# Shaping a minibinder against a DinB family protein

The binder covers a surface built from several helices and a short loop on its target, a DinB family protein from Chitinophagaceae. Aromatic and aliphatic side chains lie there alongside lysines and other polar groups. All structures here are computed, and each ranking is a prediction from the modeled interface rather than a measurement.

Target sequence: MIAKRYHLNKFQIISHAENTIEDILKQCRQMDDHLFFYKSEQWSVAENLEHLSLTMNKGWLNLFTPKIILKWKFGKPERPSYSYEELVQLYYQKLEAGYETEKRFIPTVVEEKDAKQRLIARFEQIANKYLDQVRYYWEDETMDQYQVPNSLFGFVTIRELLYFNLFHNTHHYKTIRNRKNEAIEFSTVD

Starting binder, 93 residues: MDDDEFRGRDDPNFDDYADEAAERFAERVAERGRSVSDDDARRYGELAVEVVAERRGRAPRPGGEVRDWVDVAMEADDEDEADRQLDELERRR

Here is the predicted structure of the unmutated complex.
Amino acid sequence: MIAKRYHLNKFQIISHAENTIEDILKQCRQMDDHLFFYKSEQWSVAENLEHLSLTMNKGWLNLFTPKIILKWKFGKPERPSYSYEELVQLYYQKLEAGYETEKRFIPTVVEEKDAKQRLIARFEQIANKYLDQVRYYWEDETMDQYQVPNSLFGFVTIRELLYFNLFHNTHHYKTIRNRKNEAIEFSTVD
Amino acid sequence: MDDDEFRGRDDPNFDDYADEAAERFAERVAERGRSVSDDDARRYGELAVEVVAERRGRAPRPGGEVRDWVDVAMEADDEDEADRQLDELERRR
Repeated sequence: MIAKRYHLNKFQIISHAENTIEDILKQCRQMDDHLFFYKSEQWSVAENLEHLSLTMNKGWLNLFTPKIILKWKFGKPERPSYSYEELVQLYYQKLEAGYETEKRFIPTVVEEKDAKQRLIARFEQIANKYLDQVRYYWEDETMDQYQVPNSLFGFVTIRELLYFNLFHNTHHYKTIRNRKNEAIEFSTVD
Repeated sequence: MDDDEFRGRDDPNFDDYADEAAERFAERVAERGRSVSDDDARRYGELAVEVVAERRGRAPRPGGEVRDWVDVAMEADDEDEADRQLDELERRR
């Protein structure tokens, strides 16, 4: 099957997600507050992290929805899951076509006492429940048998949802690093 | 009201059904050592009511049937098992 060459299995998905989540947490924890909250015309590190919390929580809700509800409401997939690489390519095509973040995923961040610690703890809590749902309630074969609506792709299988979240976390990890570097440059040039 | 017709999200009792489903869902999540926000529980409740009512072809009966619907949706392994459990619960009422 061509899919074997392109598909990540459950263990690989969890391992890559864990690594990316830990990288995000490490970066955020190491930042001083002024770097974390620095804002130019683009989202701050804090806003990127809260964006990830919002999107990951939506992913969690889909994973937590009972399989029977998914089947009754959305039917069965009519195509095989796309590979990880295919989904990434399609995502970039949608971005180039001008798609913007849905309003429900636009972060709101208030810089108050302990806000950094709370935002980091919120992301970690959501990420942990997301990973636990994958570990204990989904299996490799069932991941391809259920689908959920997705604004970019119409419908995605659960495997494709997991791929999208992995890519999305990786993408925003890179964005977080870029915003950190901008904040450092701003601080050193004054 | 007495005809058991379900009018979807426009049903005059929909909010009550969804709230009861959300409450039961949050209870079941808590029993498993987890938590869910009120907003997420409500979204789940709305979906569960909508989907199960469409499947059964009627509104939920008073006296806790919405809670049974949530329990079955969360516990059943497949469509046939879910239907069997719902059929059995309806016979007991």

Every mutation is in the binder. Each mutant is made from, and compared with, the best design so far, called the baseline.

## A76I

What happens when a loop alanine grows into isoleucine?

Result: The mutant ranks lower. Ala76 only grazes the target's Ile68, and with isoleucine the binder cannot be placed reliably. The loop may not tolerate a branched side chain.

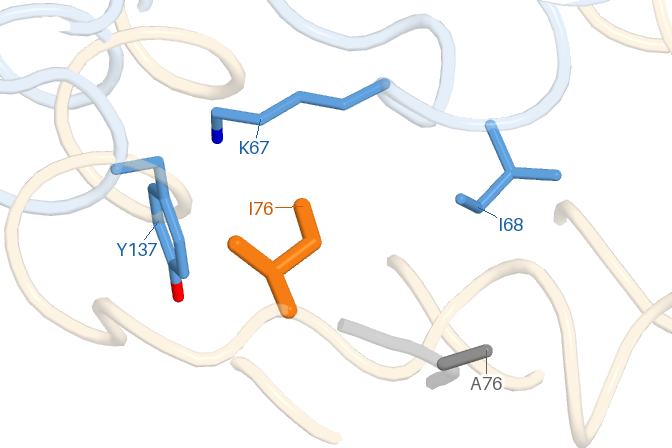
A76I laid onto the baseline pose near target Lys67, Ile68 and Tyr137, with the old side chain gray, the new one orange and target residues blue. Throughout, dashed lines are the polar contacts of just the one model drawn; a bond that most other predictions lack is treated as absent in the text.

## L47D

How does aspartate fare in place of leucine in helix 2?

Result: It ranks higher, and L47D joins the baseline. Leu47 rests against the target's Thr65, Ile69 and Lys73, whereas Asp47 forms a salt bridge with Lys73. Binder Glu79 also gains a hydrogen bond to target Trp72. These polar contacts plausibly outweigh the lost packing and the approach of binder Arg9 to the similarly charged Lys73.

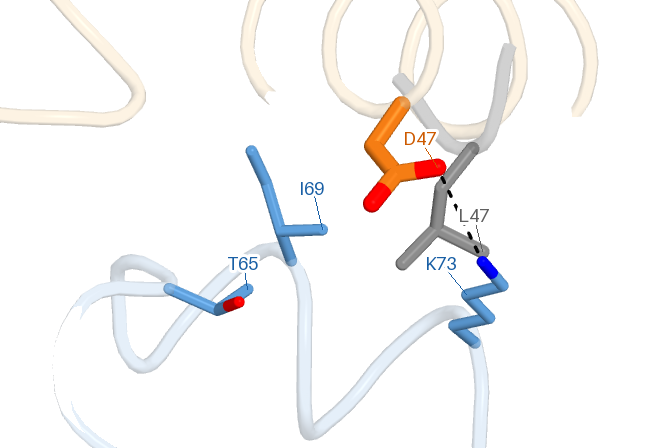
L47D with target Thr65, Ile69 and Lys73.

## R32Y+E79R+A82L

What follows from changing helices 1 and 4 together?

Result: The combination ranks far lower. In the baseline, Arg32 skims target Tyr137, Glu79 meets target Lys71 and hydrogen-bonds to Trp72, and Ala82 nestles against target Ile68 and Trp72. The mutant has no dependable placement. Arg79 may repel Lys71, or Leu82 may crowd the site, but neither effect is isolated.

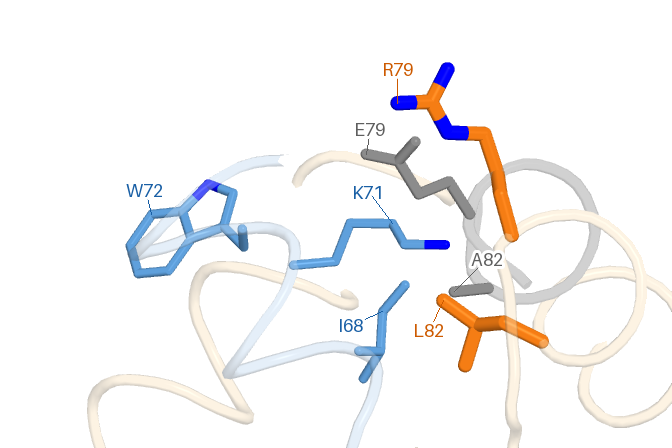
E79R+A82L with target Ile68, Lys71 and Trp72.

## A48L

Where does replacing this helix 2 alanine with leucine leave the design?

Result: It ranks lower. Ala48 has only marginal contact with target Ile69, and the mutant's pose is uncertain. Leucine may need more room than this position offers.

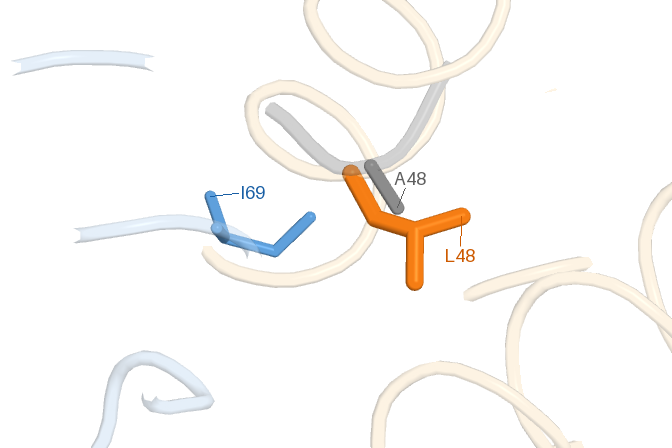
A48L beside target Ile69.

## R56F

What comes of trading a helix 2 arginine for phenylalanine?

Result: The trade ranks lower. Arg56 has no consistent target contact, and the mutant cannot be positioned with confidence, so the contacts do not explain the drop.

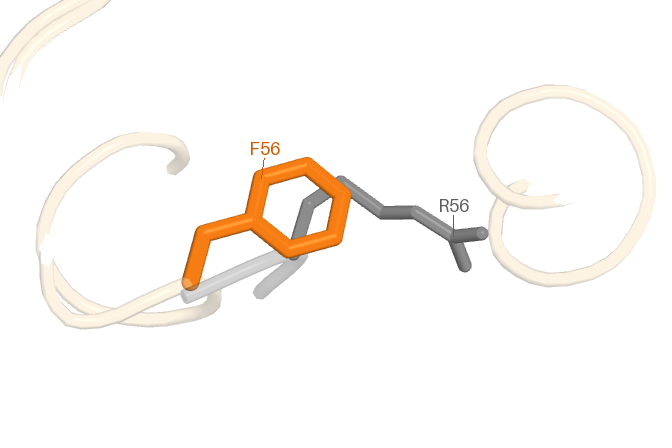
R56F, with no target residue near enough to draw.

## R55E

How does reversing this charge in helix 2 affect the ranking?

Result: Glutamate ranks lower. Both Arg55 and Glu55 lie against target Trp72, but binder Glu79 loses its hydrogen bond to that tryptophan. An electron-rich indole ring probably suits a positive neighbor better than a negative one.

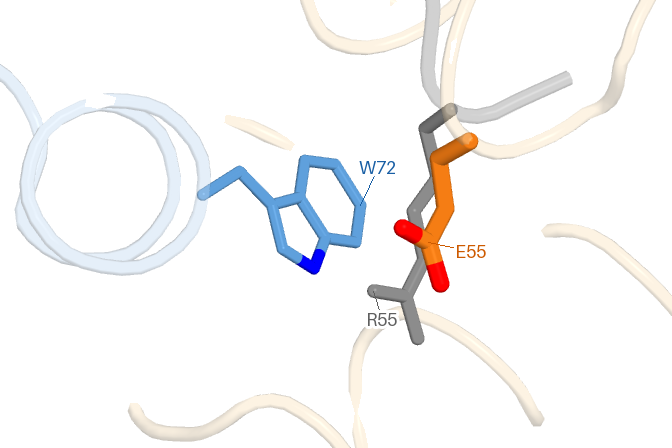
R55E beside target Trp72.

## V51L

What does one extra carbon do at this helix 2 position?

Result: The design ranks lower. Val51 fits among the target's Ile69, Trp72 and Lys73, while the leucine mutant has no trustworthy pose. Both side chains are hydrophobic, so size or shape is the likelier cause.

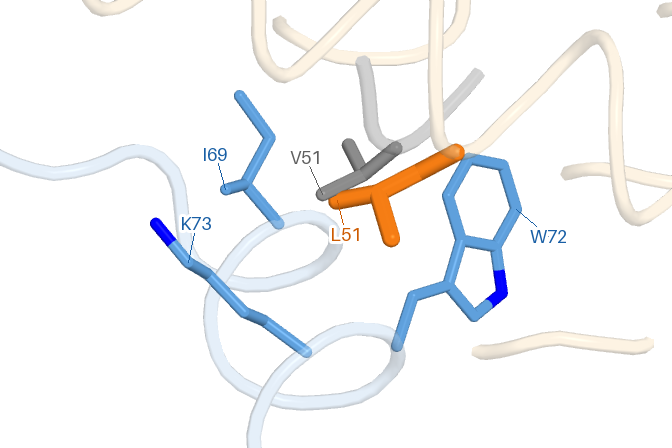
V51L with target Ile69, Trp72 and Lys73.

## R55D

How does aspartate compare with arginine at position 55?

Result: It ranks far lower. The baseline holds Arg55 against target Trp72, but this mutant yields no reliable arrangement. Together with R55E, this suggests that negative charge is unwelcome here, and the shorter acid may also struggle to reach the ring.

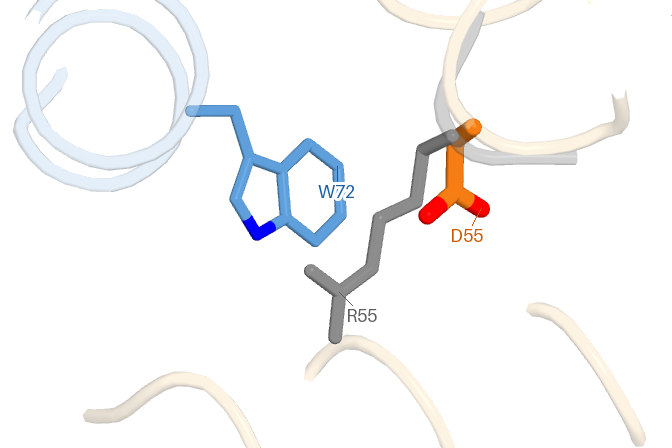
R55D laid onto the baseline pose beside target Trp72.

## V36I

What is the effect of lengthening a loop valine to isoleucine?

Result: The mutant ranks far higher, and V36I is carried forward with L47D. Val36 touches target Phe64, while Ile36 reaches both Phe64 and Trp60. Binder Arg34 also gains contact with Phe64, and Asp47 with target Ile69. The added carbon probably helps cover the aromatic patch.

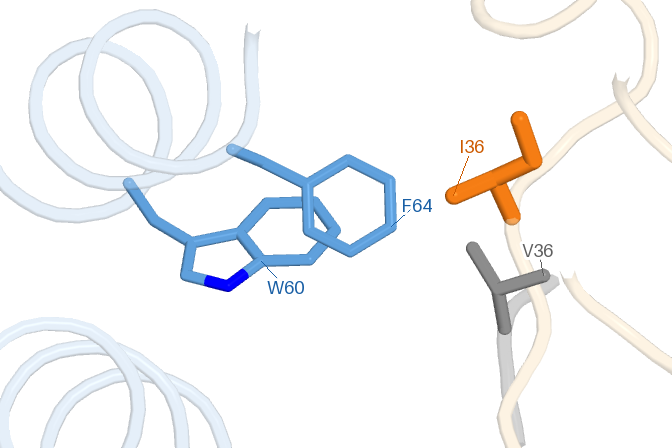
V36I with target Trp60 and Phe64.

## V52F

How does helix 2 respond to phenylalanine in place of valine?

Result: This mutant ranks far lower. Val52 leans on target Trp72 in the baseline, and with Phe52 the binder's placement becomes doubtful. The rigid ring may disturb the fit around the tryptophan.

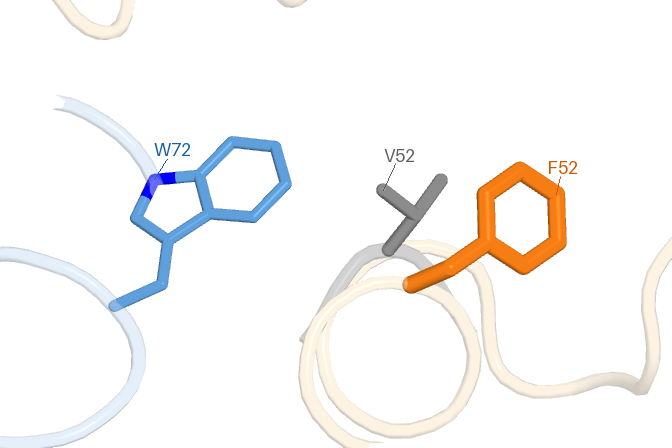
V52F beside target Trp72.

## R34H+D47L+A82V

What happens with histidine in the loop, leucine back in helix 2 and valine in helix 4?

Result: Together they rank far lower. Arg34 contacts target Phe64 and hydrogen-bonds to Gln133, whereas His34 meets only target Lys129. Leu47 keeps contact with target Ile69 and Lys73 but forfeits the salt bridge. Val82 retains target Ile68 and loses Trp72.

Elsewhere, binder Ile36 and Tyr44 both leave Phe64, although new contacts include a hydrogen bond from Tyr44 to target Thr65. Reduced coverage of Phe64 may matter, but no single mutation can be blamed.

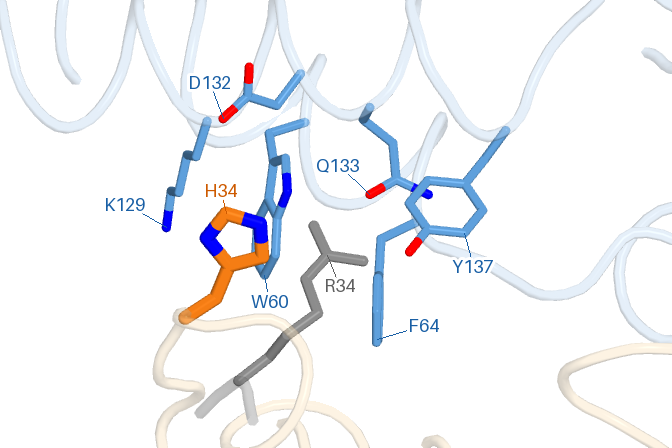
R34H with target Trp60, Phe64, Lys129, Asp132, Gln133 and Tyr137.

## M74F

Where does a methionine-to-phenylalanine swap in helix 3 rank?

Result: It ranks far lower. Phe74 sits against target Pro66, which Met74 only brushes, but binder Arg34 and Ile36 lose target Phe64. Arg34 also exchanges its hydrogen bond to target Gln133 for a salt bridge with Asp132, and binder Tyr44 gains a hydrogen bond to target Thr65. The gains apparently fail to offset the disruption around Phe64.

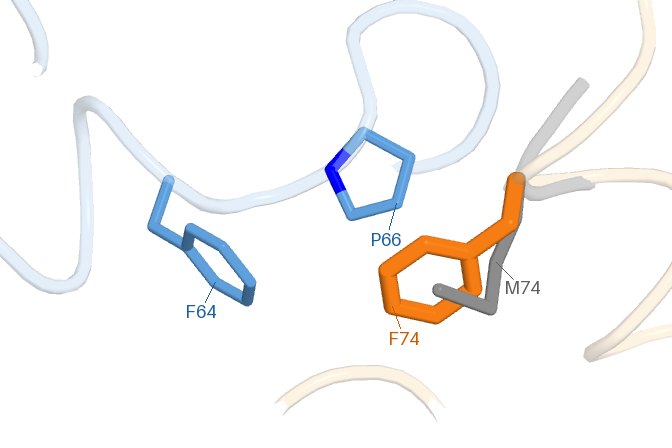
M74F with target Phe64 and Pro66.

## R34Y+Y44Q+D47L

How does a loop tyrosine fare alongside glutamine and leucine in helix 2?

Result: The combination ranks higher, and all three mutations enter the baseline. In place of Arg34's contacts with target Phe64 and Gln133, Tyr34 lies along Asn128, Lys129 and Asp132, hydrogen-bonding to the last. Gln44 preserves Tyr44's contacts with target Leu61 and Phe64, including the hydrogen bond to Leu61's backbone, and adds one to Thr65. Leu47 stays against target Ile69 and Lys73 without the salt bridge.

Binder Phe25 now meets Phe64, Val29 meets target Trp60, and Arg32 hydrogen-bonds to Gln133. Binder Arg9 no longer sits near Lys73, while Ile36 loses Phe64 and Ala76 loses target Ile68. Since L47D ranks higher on its own, the benefit probably comes from position 34, 44 or both, though neither is tested alone.

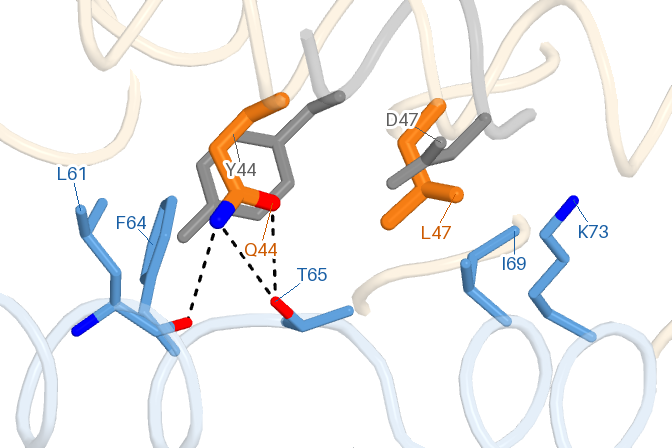
Y44Q+D47L with target Leu61, Phe64, Thr65, Ile69 and Lys73.

## F25L

What changes when leucine replaces an aromatic ring in helix 1?

Result: The two designs rank about level, and the baseline keeps Phe25. Phenylalanine reaches target Phe64 and Pro66, while leucine reaches only Phe64. Binder Gln44 also loses its hydrogen bond to the backbone of target Leu61. Hydrophobic contact with Phe64 may be enough at position 25.

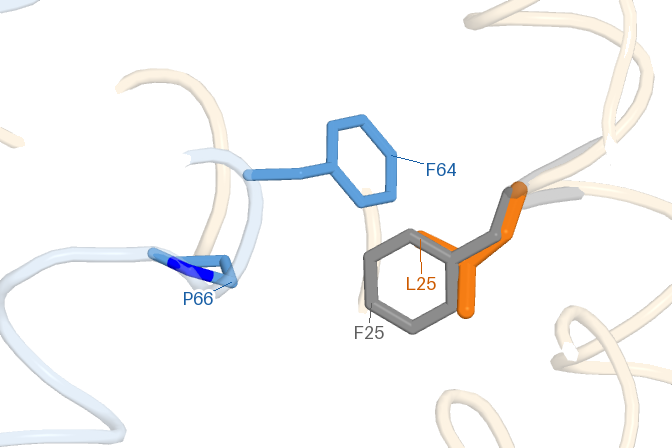
F25L with target Phe64 and Pro66.

## R32Q+D40L+V52Y

What comes of glutamine in helix 1 with leucine and tyrosine in helix 2?

Result: This set ranks lower. Gln32 still touches target Tyr137 but lacks Arg32's hydrogen bonds to it and to Gln133. Leu40 remains against target Leu61 without Asp40's hydrogen bond to Asn57. Tyr52 engages target Ile69 and Trp72, which Val52 only skims in this baseline.

Meanwhile, binder Val51 loses Ile69, Ala82 loses Trp72, and Gln44 loses its bond to Leu61's backbone. Binder Arg43 also nears the target's positive Lys58 and Arg104. Lost hydrogen bonds, crowding and repulsion could each contribute.

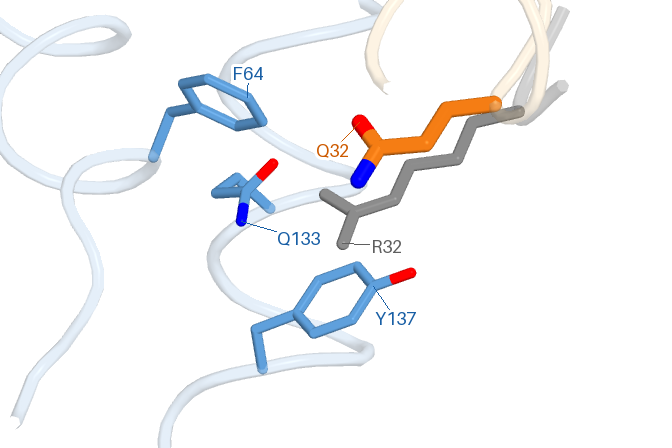
R32Q with target Phe64, Gln133 and Tyr137.

## S35W

How does tryptophan compare with serine in the loop?

Result: The ranking is essentially unchanged, so Ser35 stays. Both residues hydrogen-bond to target Lys129 through their backbone, which may explain the tolerance. Trp35 adds a hydrogen bond to target Gln125 without evident benefit.

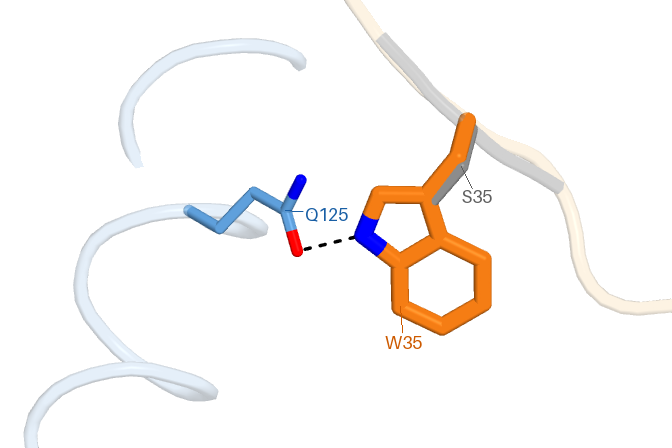
S35W beside target Gln125.

## The final design

The best design is the baseline set by R34Y+Y44Q+D47L. With position 47 back to leucine, it differs from the start by R34Y+V36I+Y44Q. It ranks far higher than the start, and its interface is predicted with confidence.

Final sequence: MDDDEFRGRDDPNFDDYADEAAERFAERVAERGYSISDDDARRQGELAVEVVAERRGRAPRPGGEVRDWVDVAMEADDEDEADRQLDELERRR

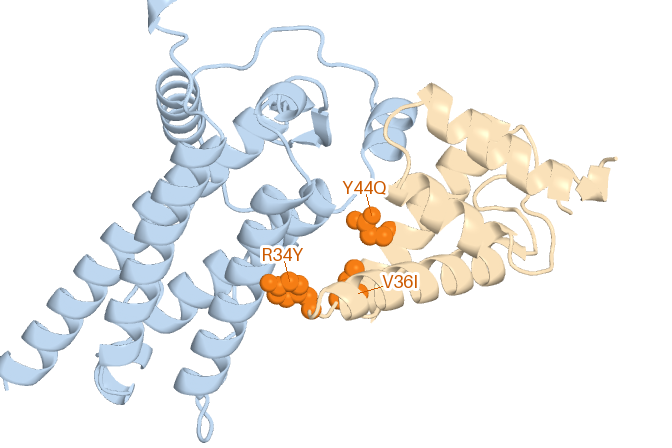
The whole final complex, with the target pale blue, the binder pale orange and side chains that differ from the start as orange spheres.

## What this target wants from a binder

The predictions favor hydrophobic cover for target Trp60 and Phe64, supplied by binder Phe25, Val29, Ile36 and Met74. Isoleucine at 36 has the clearest support, and leucine serves about as well as phenylalanine at 25.

Around target Ile68, Ile69 and Trp72, they favor compact side chains, as in binder Val51, Val52, Ala73 and Ala82, with Arg55 and Glu79 beside the tryptophan. Position 47, facing target Lys73, takes leucine or aspartate, with aspartate ahead in the only direct comparison.

The top design also hydrogen-bonds to the target through Arg32, Tyr34, Asp40, Gln44 and the backbone of Ser35, although those four side chains are tested only in combinations.

The predictions argue against acids at binder position 55, phenylalanine at 56 or 74, and added bulk at 48, 51, 52 or 76. They also caution against changes that gain a local contact while leaving the target's Phe64 less covered.